A nanobody against a Bacteroidota thiopurine S-methyltransferase

A glutamate projects from a short helix of the target, a thiopurine S-methyltransferase from Bacteroidota, and offers a binder both a negative charge and a hydrogen-bond acceptor. The same helix presents proline, serine, leucine and alanine side chains, and an aspartate sits in the loop leading into it. The binder is a nanobody of 121 residues. All structures and binding effects here are model predictions, and experiments could tell a different story.

Target sequence: MNTFLSADYWNERYKKEETGWDIGYVSTPLKTYIDQLTGKDIRILIPGGGNSYEAAYLLEKGFSNITVIDIAPVVAERLNTQFRDYGNRIQVICGDFFALTGSYNLILEQTFFCAIDPSLREAYAEKMQQLLNPGGKLVGLLFNRSFDNNPPFGGDEKEYSNLFTPFFQIQIMEPSYNSIPQRAGSELFVILQKDKENV

Starting nanobody: QVQLQESGGGLEQPGGSLRLSCATSGVTGRLYATGWYRQAPGKQRELVATFYSSGRTNYADFVEGRFTISRDNAKNTVYLQMNGLRPEDTAVYYCHALIYDRSRGNIERYWGQGTQVTVSS

Predicted structure:
Amino acid sequence: MNTFLSADYWNERYKKEETGWDIGYVSTPLKTYIDQLTGKDIRILIPGGGNSYEAAYLLEKGFSNITVIDIAPVVAERLNTQFRDYGNRIQVICGDFFALTGSYNLILEQTFFCAIDPSLREAYAEKMQQLLNPGGKLVGLLFNRSFDNNPPFGGDEKEYSNLFTPFFQIQIMEPSYNSIPQRAGSELFVILQKDKENV
Amino acid sequence: QVQLQESGGGLEQPGGSLRLSCATSGVTGRLYATGWYRQAPGKQRELVATFYSSGRTNYADFVEGRFTISRDNAKNTVYLQMNGLRPEDTAVYYCHALIYDRSRGNIERYWGQGTQVTVSS
Repeated sequence: MNTFLSADYWNERYKKEETGWDIGYVSTPLKTYIDQLTGKDIRILIPGGGNSYEAAYLLEKGFSNITVIDIAPVVAERLNTQFRDYGNRIQVICGDFFALTGSYNLILEQTFFCAIDPSLREAYAEKMQQLLNPGGKLVGLLFNRSFDNNPPFGGDEKEYSNLFTPFFQIQIMEPSYNSIPQRAGSELFVILQKDKENV
Repeated sequence: QVQLQESGGGLEQPGGSLRLSCATSGVTGRLYATGWYRQAPGKQRELVATFYSSGRTNYADFVEGRFTISRDNAKNTVYLQMNGLRPEDTAVYYCHALIYDRSRGNIERYWGQGTQVTVSS
């Protein structure tokens, strides 16, 4: 019980390459979103980074203020090795997302929300709001289905709207039109914005 | 020193009812959520219901409106009212709580010992 979804649990799954959600490249919806961004020095957080193809893509596109956090030590070591030549443009943190502090303009979410215990979902939403600067955005993909085996943990549009509305203005929550073939029809693309200080 | 004590499990017939209780003690930090998991023989542990500190609740799809989670703040006790019981509800039911630990700067998870629910015809 105590090891389920722990650092040890995830570290062992990555060591054994039991990562069935890993598609080997940046998801199409997030790639499309990233391609529209112009500010290359905005502070970007990628929680539960895994093999973090999004971080690699951001670096290739010239982004220079990237933080990846993952609870699994093997992931952090692999990413540090992979990105060693990029210097201070990327920081890799091995740690608990819920203990993270800082301020970011953009958080990219894919396959992290579905990997955490659902009883932590309100804590997730609160932490995401705390980590964002005013007007900052949480952008990502959430599963719009249930699963027989957990993780991943699923959900639906009604549950997510109820969860996030106390913390964010929901700008977009809709079926993903750019989903990869393996996930077509099962994901929602979301853009959640923290309130701006000035109205 | 956080302790969770479950009670209320037992044997019941299909269509019957049980009420599980989880008394919490030793809480010194912010409580984020309490809830119930269950584990049937040979199955993975699965979330049944969550009572968030906001007062909002969430249920697994298999509950299908049959169970209700509630909290009595005066008694520091969370309840799971289980109606319309089915043989597939047979499992050990675990209470858990998510509580902020200021010294570690994180949210810690605490489990009860579990209480057996058996539904047989």

Residues are numbered sequentially along each chain, with no antibody numbering scheme. The glutamate is the target's Glu122, and in the starting complex the nanobody's CDR2 surrounds it: Tyr52 packs against it, Ser54 hydrogen-bonds to it and Arg56 forms a salt bridge. From CDR1, Arg30 pairs with the target's Glu126 and Tyr32 rests on Ala123. From CDR3, Leu98 lies on the target's Ser119 and Leu120, Ile107 on Phe98 and Leu120, and Arg109 on Asp117. The framework contributes too, with Tyr37 hydrogen-bonding to the target's Asp117 and Leu47 covering Pro118.

Each variant carries one nanobody mutation and is compared with the parent sequence, meaning the best design up to that point.

Arg56 to Phe, in CDR2, is predicted to weaken binding greatly. The arginine pairs with the target's Glu122 and leans on Pro166, whereas the variant cannot be placed on the target with confidence. The salt bridge is necessarily lost, but that need not be the cause, since a rigid, hydrophobic ring may simply fit badly beside a carboxylate. The parent sequence stays.

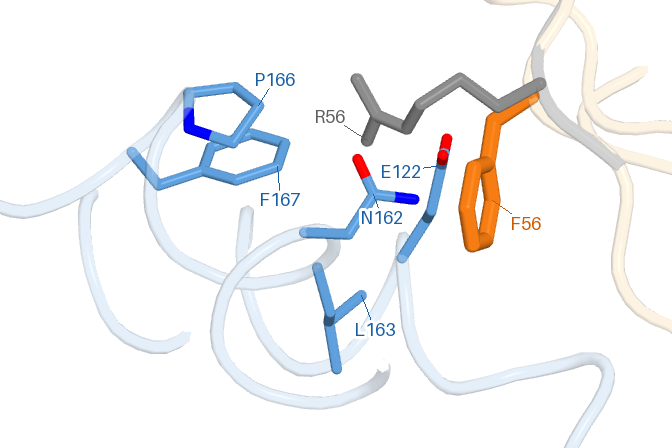
Arg56 to Phe, with the variant laid onto the parent's pose, showing the old side chain in gray, the new one in orange and target residues including Glu122 and Pro166 in blue. Dashes in these pictures mark polar contacts in a single prediction; the text counts only contacts that most of the models share.

With Arg109 changed to Tyr in CDR3, the nanobody is predicted to bind more tightly. The arginine packs against the target's Asp117 and forms a salt bridge with it. Tyrosine gives up the charge but keeps the packing and extends it to Leu120, while the nanobody's Tyr37 settles against Asp117 and its Gln44 against Asn149. A ring that covers the leucine as well as the aspartate seems to be worth more here than the ion pair. This variant becomes the parent sequence.

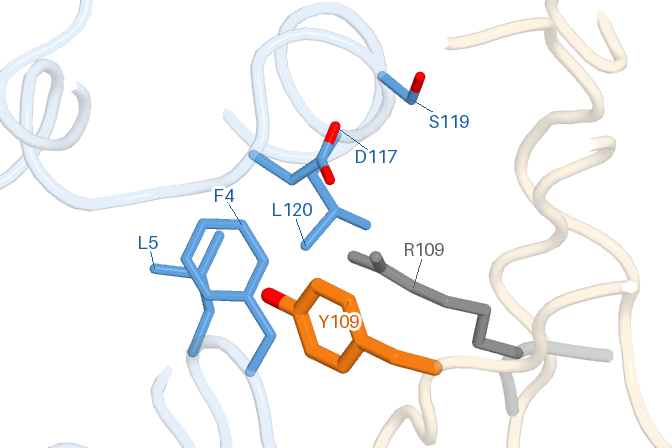
Arg109 to Tyr, with the target's Phe4, Asp117, Ser119 and Leu120.

Ser103 to Gly leaves predicted binding about the same. Neither residue at this CDR3 position makes steady contact with the target, so removing the hydroxyl has little to disturb. Elsewhere, the nanobody's Asp61 gains a hydrogen bond to the target's Ser146 and its Gln44 leaves Asn149, with no clear net effect. Ser103 is retained.

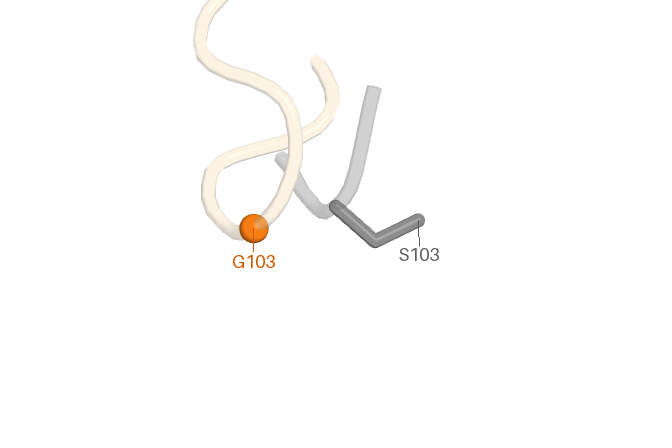
Ser103 to Gly, with no target residue near enough to be drawn.

Mutating Asn106 to Thr, also in CDR3, is predicted to strengthen binding greatly. Asparagine only packs against the target's Asp96, while threonine both packs against it and forms a hydrogen bond. The short, branched side chain probably holds its hydroxyl at a good distance from the aspartate, with little flexibility to lose. The peripheral contact between the nanobody's Gln44 and the target's Asn149 disappears, evidently without much harm. Thr106 joins Tyr109 in the parent sequence.

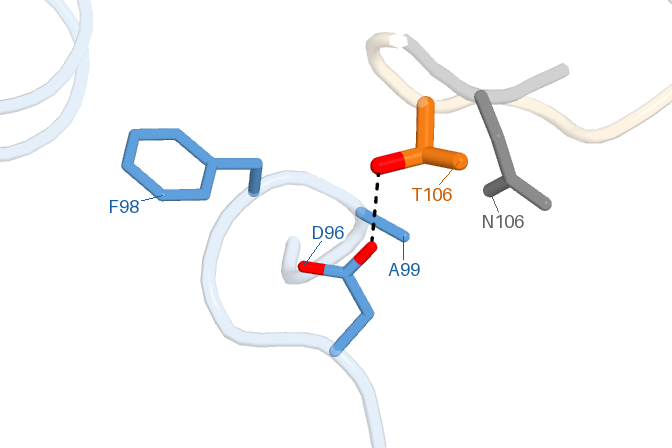
Asn106 to Thr, with the earlier nanobody laid onto the new pose beside the target's Asp96, Phe98 and Ala99.

Next door, Gly105 to Tyr gives a variant predicted to bind much more weakly. Glycine only grazes the target's Phe98 and Ala99, and tyrosine does no more, so the contacts do not explain the drop. The aromatic ring might disturb the shape of CDR3, but that is a guess. The mutation is discarded.

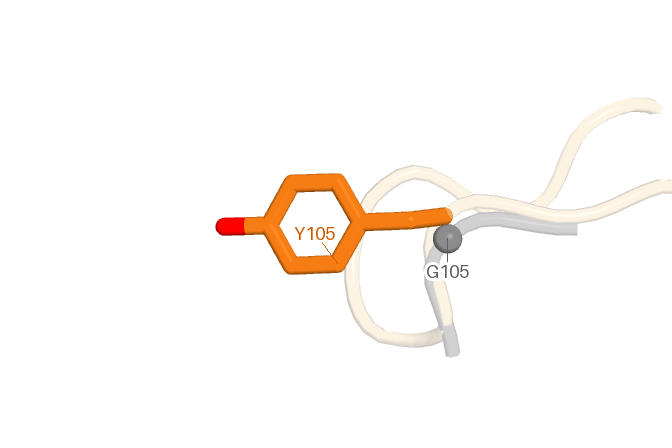
Gly105 to Tyr, with no target residue close enough to appear.

Tyr52 to Ser is predicted to weaken binding sharply. This CDR2 tyrosine hydrogen-bonds to the backbone of the target's Pro118 and lies across Ser119 and Glu122. Serine can hydrogen-bond to Glu122, but it loses the backbone bond and the ring's packing. The interface also shifts: the nanobody's Leu98 leaves Ser119 and its Thr106 loses the bond to Asp96, while Tyr32, Tyr37 and Leu98 pick up the target's Leu120, Phe4 and Asp117, respectively. Tyrosine's reach and flat surface appear to help seat the whole nanobody, and it stays.

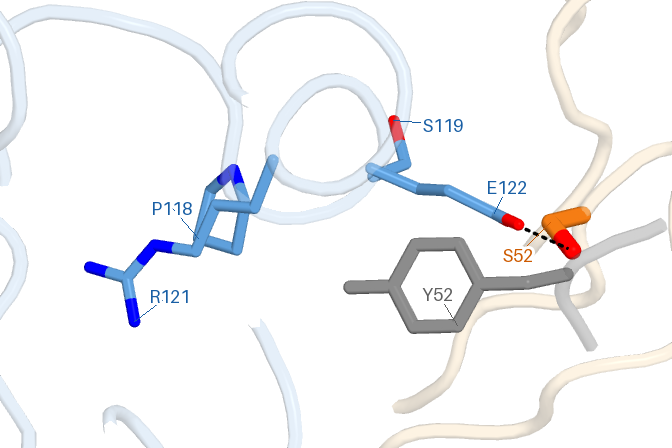
Tyr52 to Ser, with the target's Pro118, Ser119, Arg121 and Glu122.

Shortening the nanobody's Leu98 to Val yields much weaker predicted binding. Leucine spans the target's Ser119 and Leu120, whereas valine reaches only Leu120, and the hydrogen bond from Thr106 to the target's Asp96 goes as well. New outlying contacts, from the nanobody's Gln44 to Asn149 and Trp111 to Asn2, do not compensate. Valine is hydrophobic too, so the likely problem is its shape, shorter and branched right beside the backbone. Leu98 remains in the parent sequence.

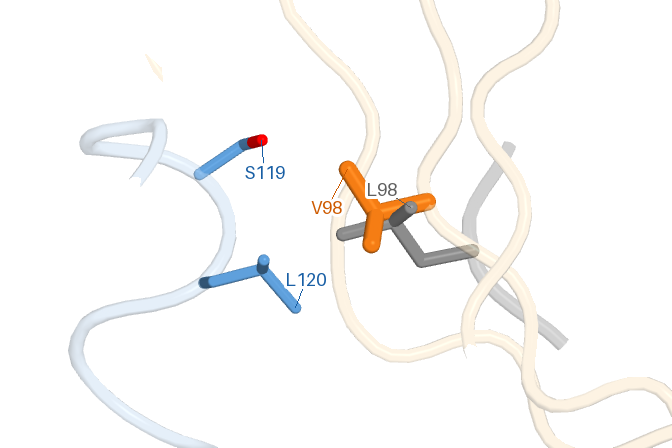
Leu98 to Val, beside the target's Ser119 and Leu120.

In CDR1, Tyr32 to Trp is predicted to bind far more weakly. Tyrosine rests on the target's Ala123, but with tryptophan no reliable binding arrangement emerges, so there are no new contacts to read. An alanine lets a partner come close to the helix, and the wider indole may not fit at that distance. The mutation is not kept.

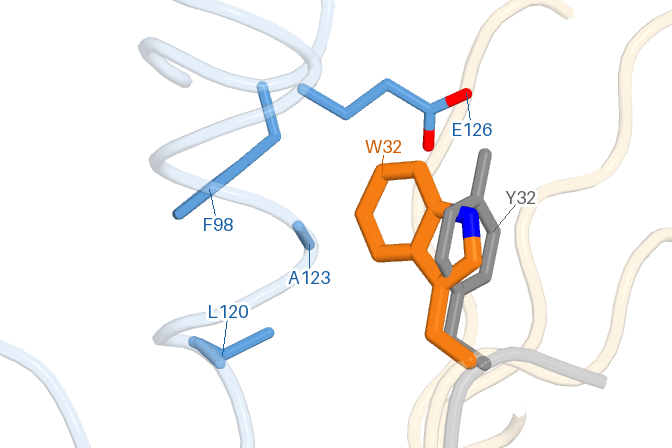
Tyr32 to Trp, with the target's Phe98, Leu120, Ala123 and Glu126.

Replacing the nanobody's Leu98 with Ile is predicted to weaken binding severely. Where leucine sits on the target's Ser119 and Leu120, the isoleucine variant has no well-defined position on the target. The two side chains are isomers, so size and hydrophobicity are unlikely explanations. Isoleucine branches at the beta carbon, as valine does, which suggests that this spot needs leucine's particular outline. The parent sequence is unchanged.

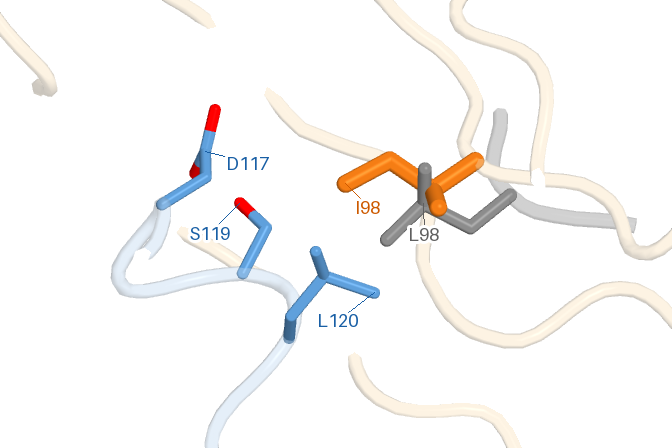
Leu98 to Ile, with the target's Asp117, Ser119 and Leu120.

For Ser54 to Ala in CDR2, the prediction is much weaker binding. Serine hydrogen-bonds to the target's Glu122, and without its hydroxyl the modelled complex becomes uncertain. Alanine adds no bulk, so a clash is improbable. More likely, the carboxylate needs this donor when CDR2 closes over it and displaces water. Ser54 stays.

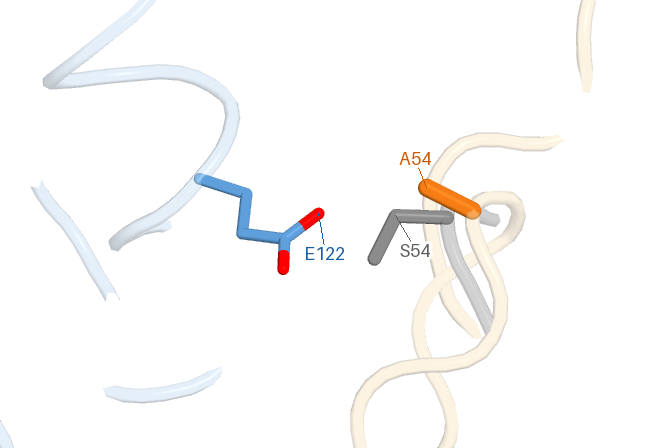
Ser54 to Ala, with the variant laid onto the parent's pose next to the target's Glu122.

Thr106 to Leu is predicted to bind a great deal more weakly. Leucine still packs against the target's Asp96 but cannot replace threonine's hydrogen bond. The nanobody's Leu98 also slips off Ser119, although Thr50 gains a hydrogen bond to that target residue. Since asparagine and leucine both touch Asp96 without bonding to it, and both fare much worse than threonine, the well-placed hydroxyl is probably what counts. Threonine is retained.

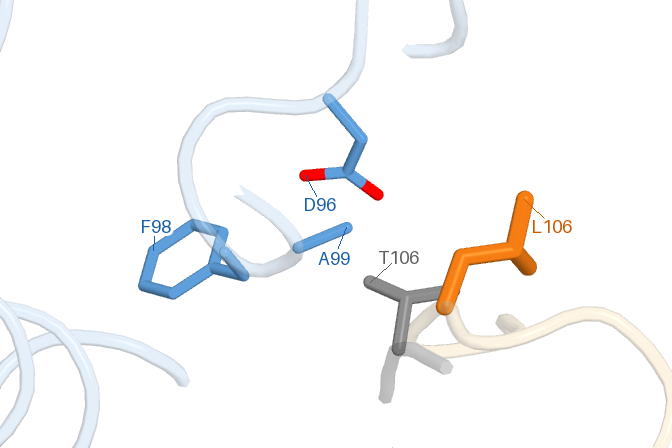
Thr106 to Leu, with the target's Asp96, Phe98 and Ala99.

Gly105 to Arg makes little difference to predicted binding. Glycine brushes the target's Phe98 and Ala99, and arginine brushes only Ala99. This position can therefore carry a large side chain, and the tyrosine result cannot be put down to a strict need for glycine. Perhaps flexible arginine escapes into solvent more easily than a ring does. With nothing gained, the parent sequence keeps Gly105.

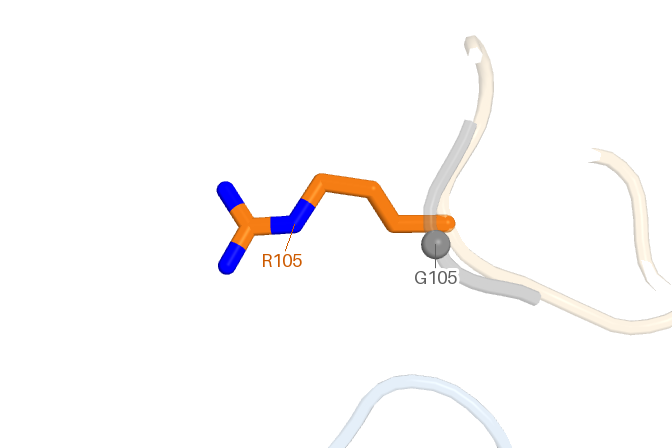
Gly105 to Arg, with no target residue within drawing range.

At the base of CDR3, changing the nanobody's His96 to Tyr leaves predicted binding essentially level. Histidine makes only glancing contact with the target's Asp117 and Ser119. Tyrosine packs properly on Ser119, and the nanobody's Tyr32 gains a hydrogen bond to Glu126, but Leu98 loses Ser119 and Tyr109 loses its packing on Asp117. The larger ring seems to win its contact at its neighbors' expense, and it is not carried forward.

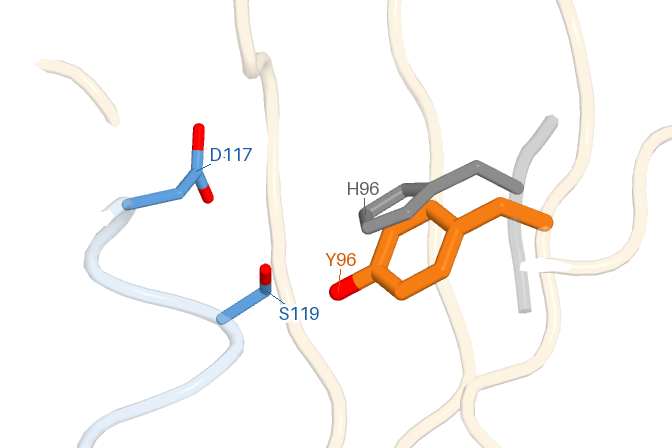
His96 to Tyr, beside the target's Asp117 and Ser119.

The nanobody's His96 to Ser mutation is predicted to strengthen binding. Serine gives up histidine's light touch on the target's Asp117 and Ser119 and makes no steady contact of its own. The gains are in other nanobody residues: Tyr37 now hydrogen-bonds to Ser119, and both Tyr37 and Tyr109 pack against the target's Phe4. A small side chain probably leaves these tyrosines room that neither ring at position 96 allows. Ser96 enters the parent sequence.

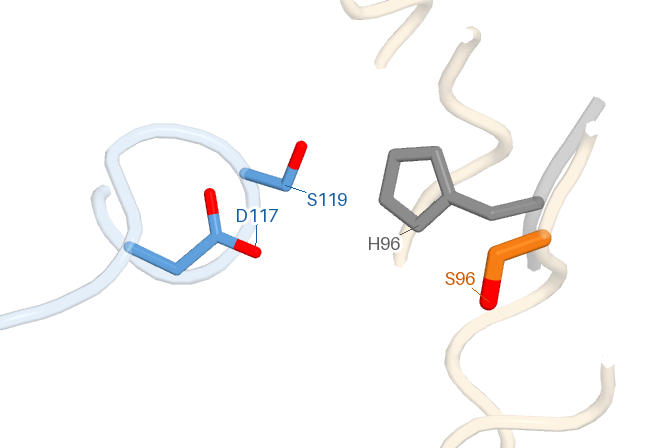
His96 to Ser, beside the target's Asp117 and Ser119.

With Arg56 mutated to Ser, the nanobody is predicted to bind about as tightly as before. Arginine forms a salt bridge with the target's Glu122, which serine hardly reaches. The ion pair thus looks dispensable, at least in this parent sequence, perhaps because Tyr52 and Ser54 already attend to the glutamate. The earlier phenylalanine result then more plausibly reflects an unwelcome ring than a missing charge. Arg56 is kept.

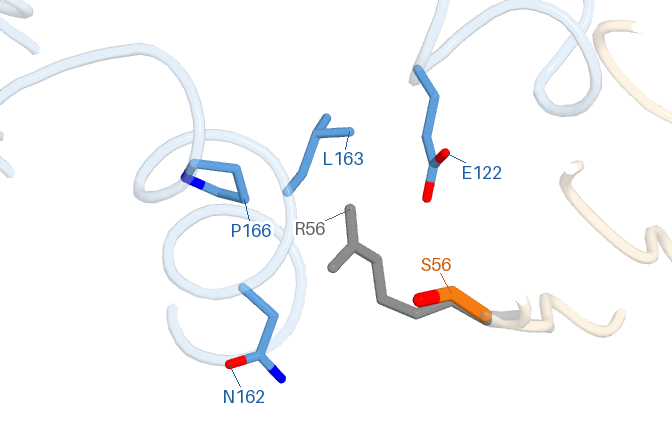
Arg56 to Ser, with the target's Glu122, Asn162, Leu163 and Pro166.

Cutting the nanobody's Leu98 back to Gly is predicted to weaken binding drastically. No side chain is left to lie on the target's Ser119 and Leu120, and the variant finds no trustworthy placement. Glycine probably leaves a cavity and may also loosen CDR3. Together with valine and isoleucine, it points to a space that has to be filled, and filled with the right shape. The mutation is dropped.

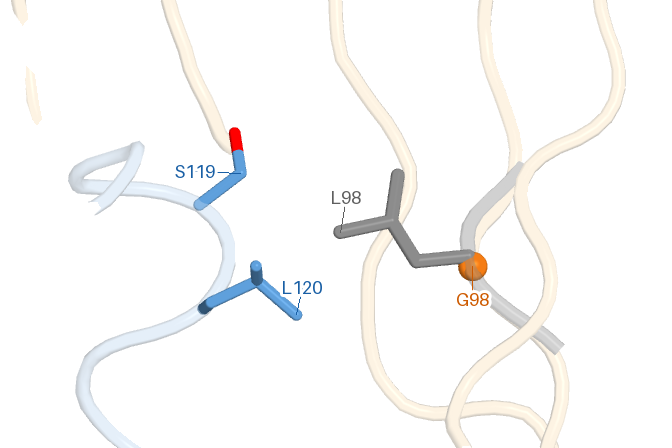
Leu98 to Gly, with the variant laid onto the parent's pose beside the target's Ser119 and Leu120.

The best design overall carries His96 to Ser, Asn106 to Thr and Arg109 to Tyr. It is predicted to bind much more tightly than the starting nanobody, and its interface is modelled with confidence.

Final nanobody: QVQLQESGGGLEQPGGSLRLSCATSGVTGRLYATGWYRQAPGKQRELVATFYSSGRTNYADFVEGRFTISRDNAKNTVYLQMNGLRPEDTAVYYCSALIYDRSRGTIEYYWGQGTQVTVSS

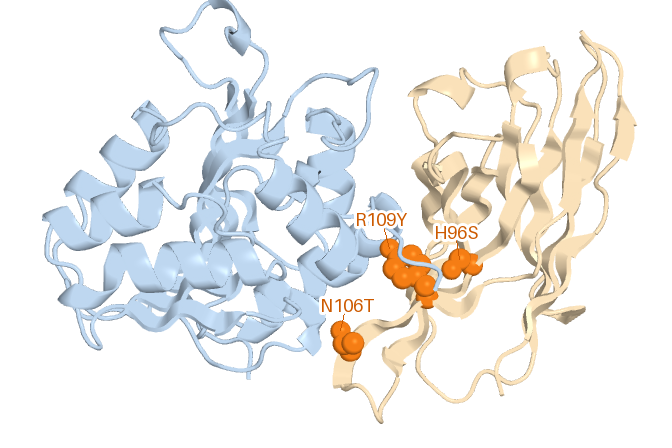
The whole final complex, with the target in pale blue, the nanobody in pale orange and the side chains that differ from the start as orange spheres.

The predictions favor a binder that fits closely along the target from Asp117 to Glu126 and reaches out to its Asp96. On the nanobody, that means tyrosine at 52 to cover Ser119 and Glu122 and bond to the Pro118 backbone, a serine hydroxyl at 54 for Glu122, leucine at 98 over Ser119 and Leu120, and tyrosine at 32 against Ala123. Threonine is preferred at 106 for its hydrogen bond to Asp96, and tyrosine at 109 for its packing on Asp117 and Phe4, helped by a small residue at 96. Arg30, Tyr37, Leu47, Thr50 and Ile107 also contact the target, but their preferences are untested.

Although the site is acidic, the predictions favor well-placed hydroxyls and snug packing over the salt bridges tested, since arginine is dispensable at nanobody position 56 and bettered at 109. They argue against phenylalanine at 56, tyrosine at 105, tryptophan at 32, serine at 52, a beta-branched or absent side chain at 98, and removal of the hydroxyl at 54 or 106.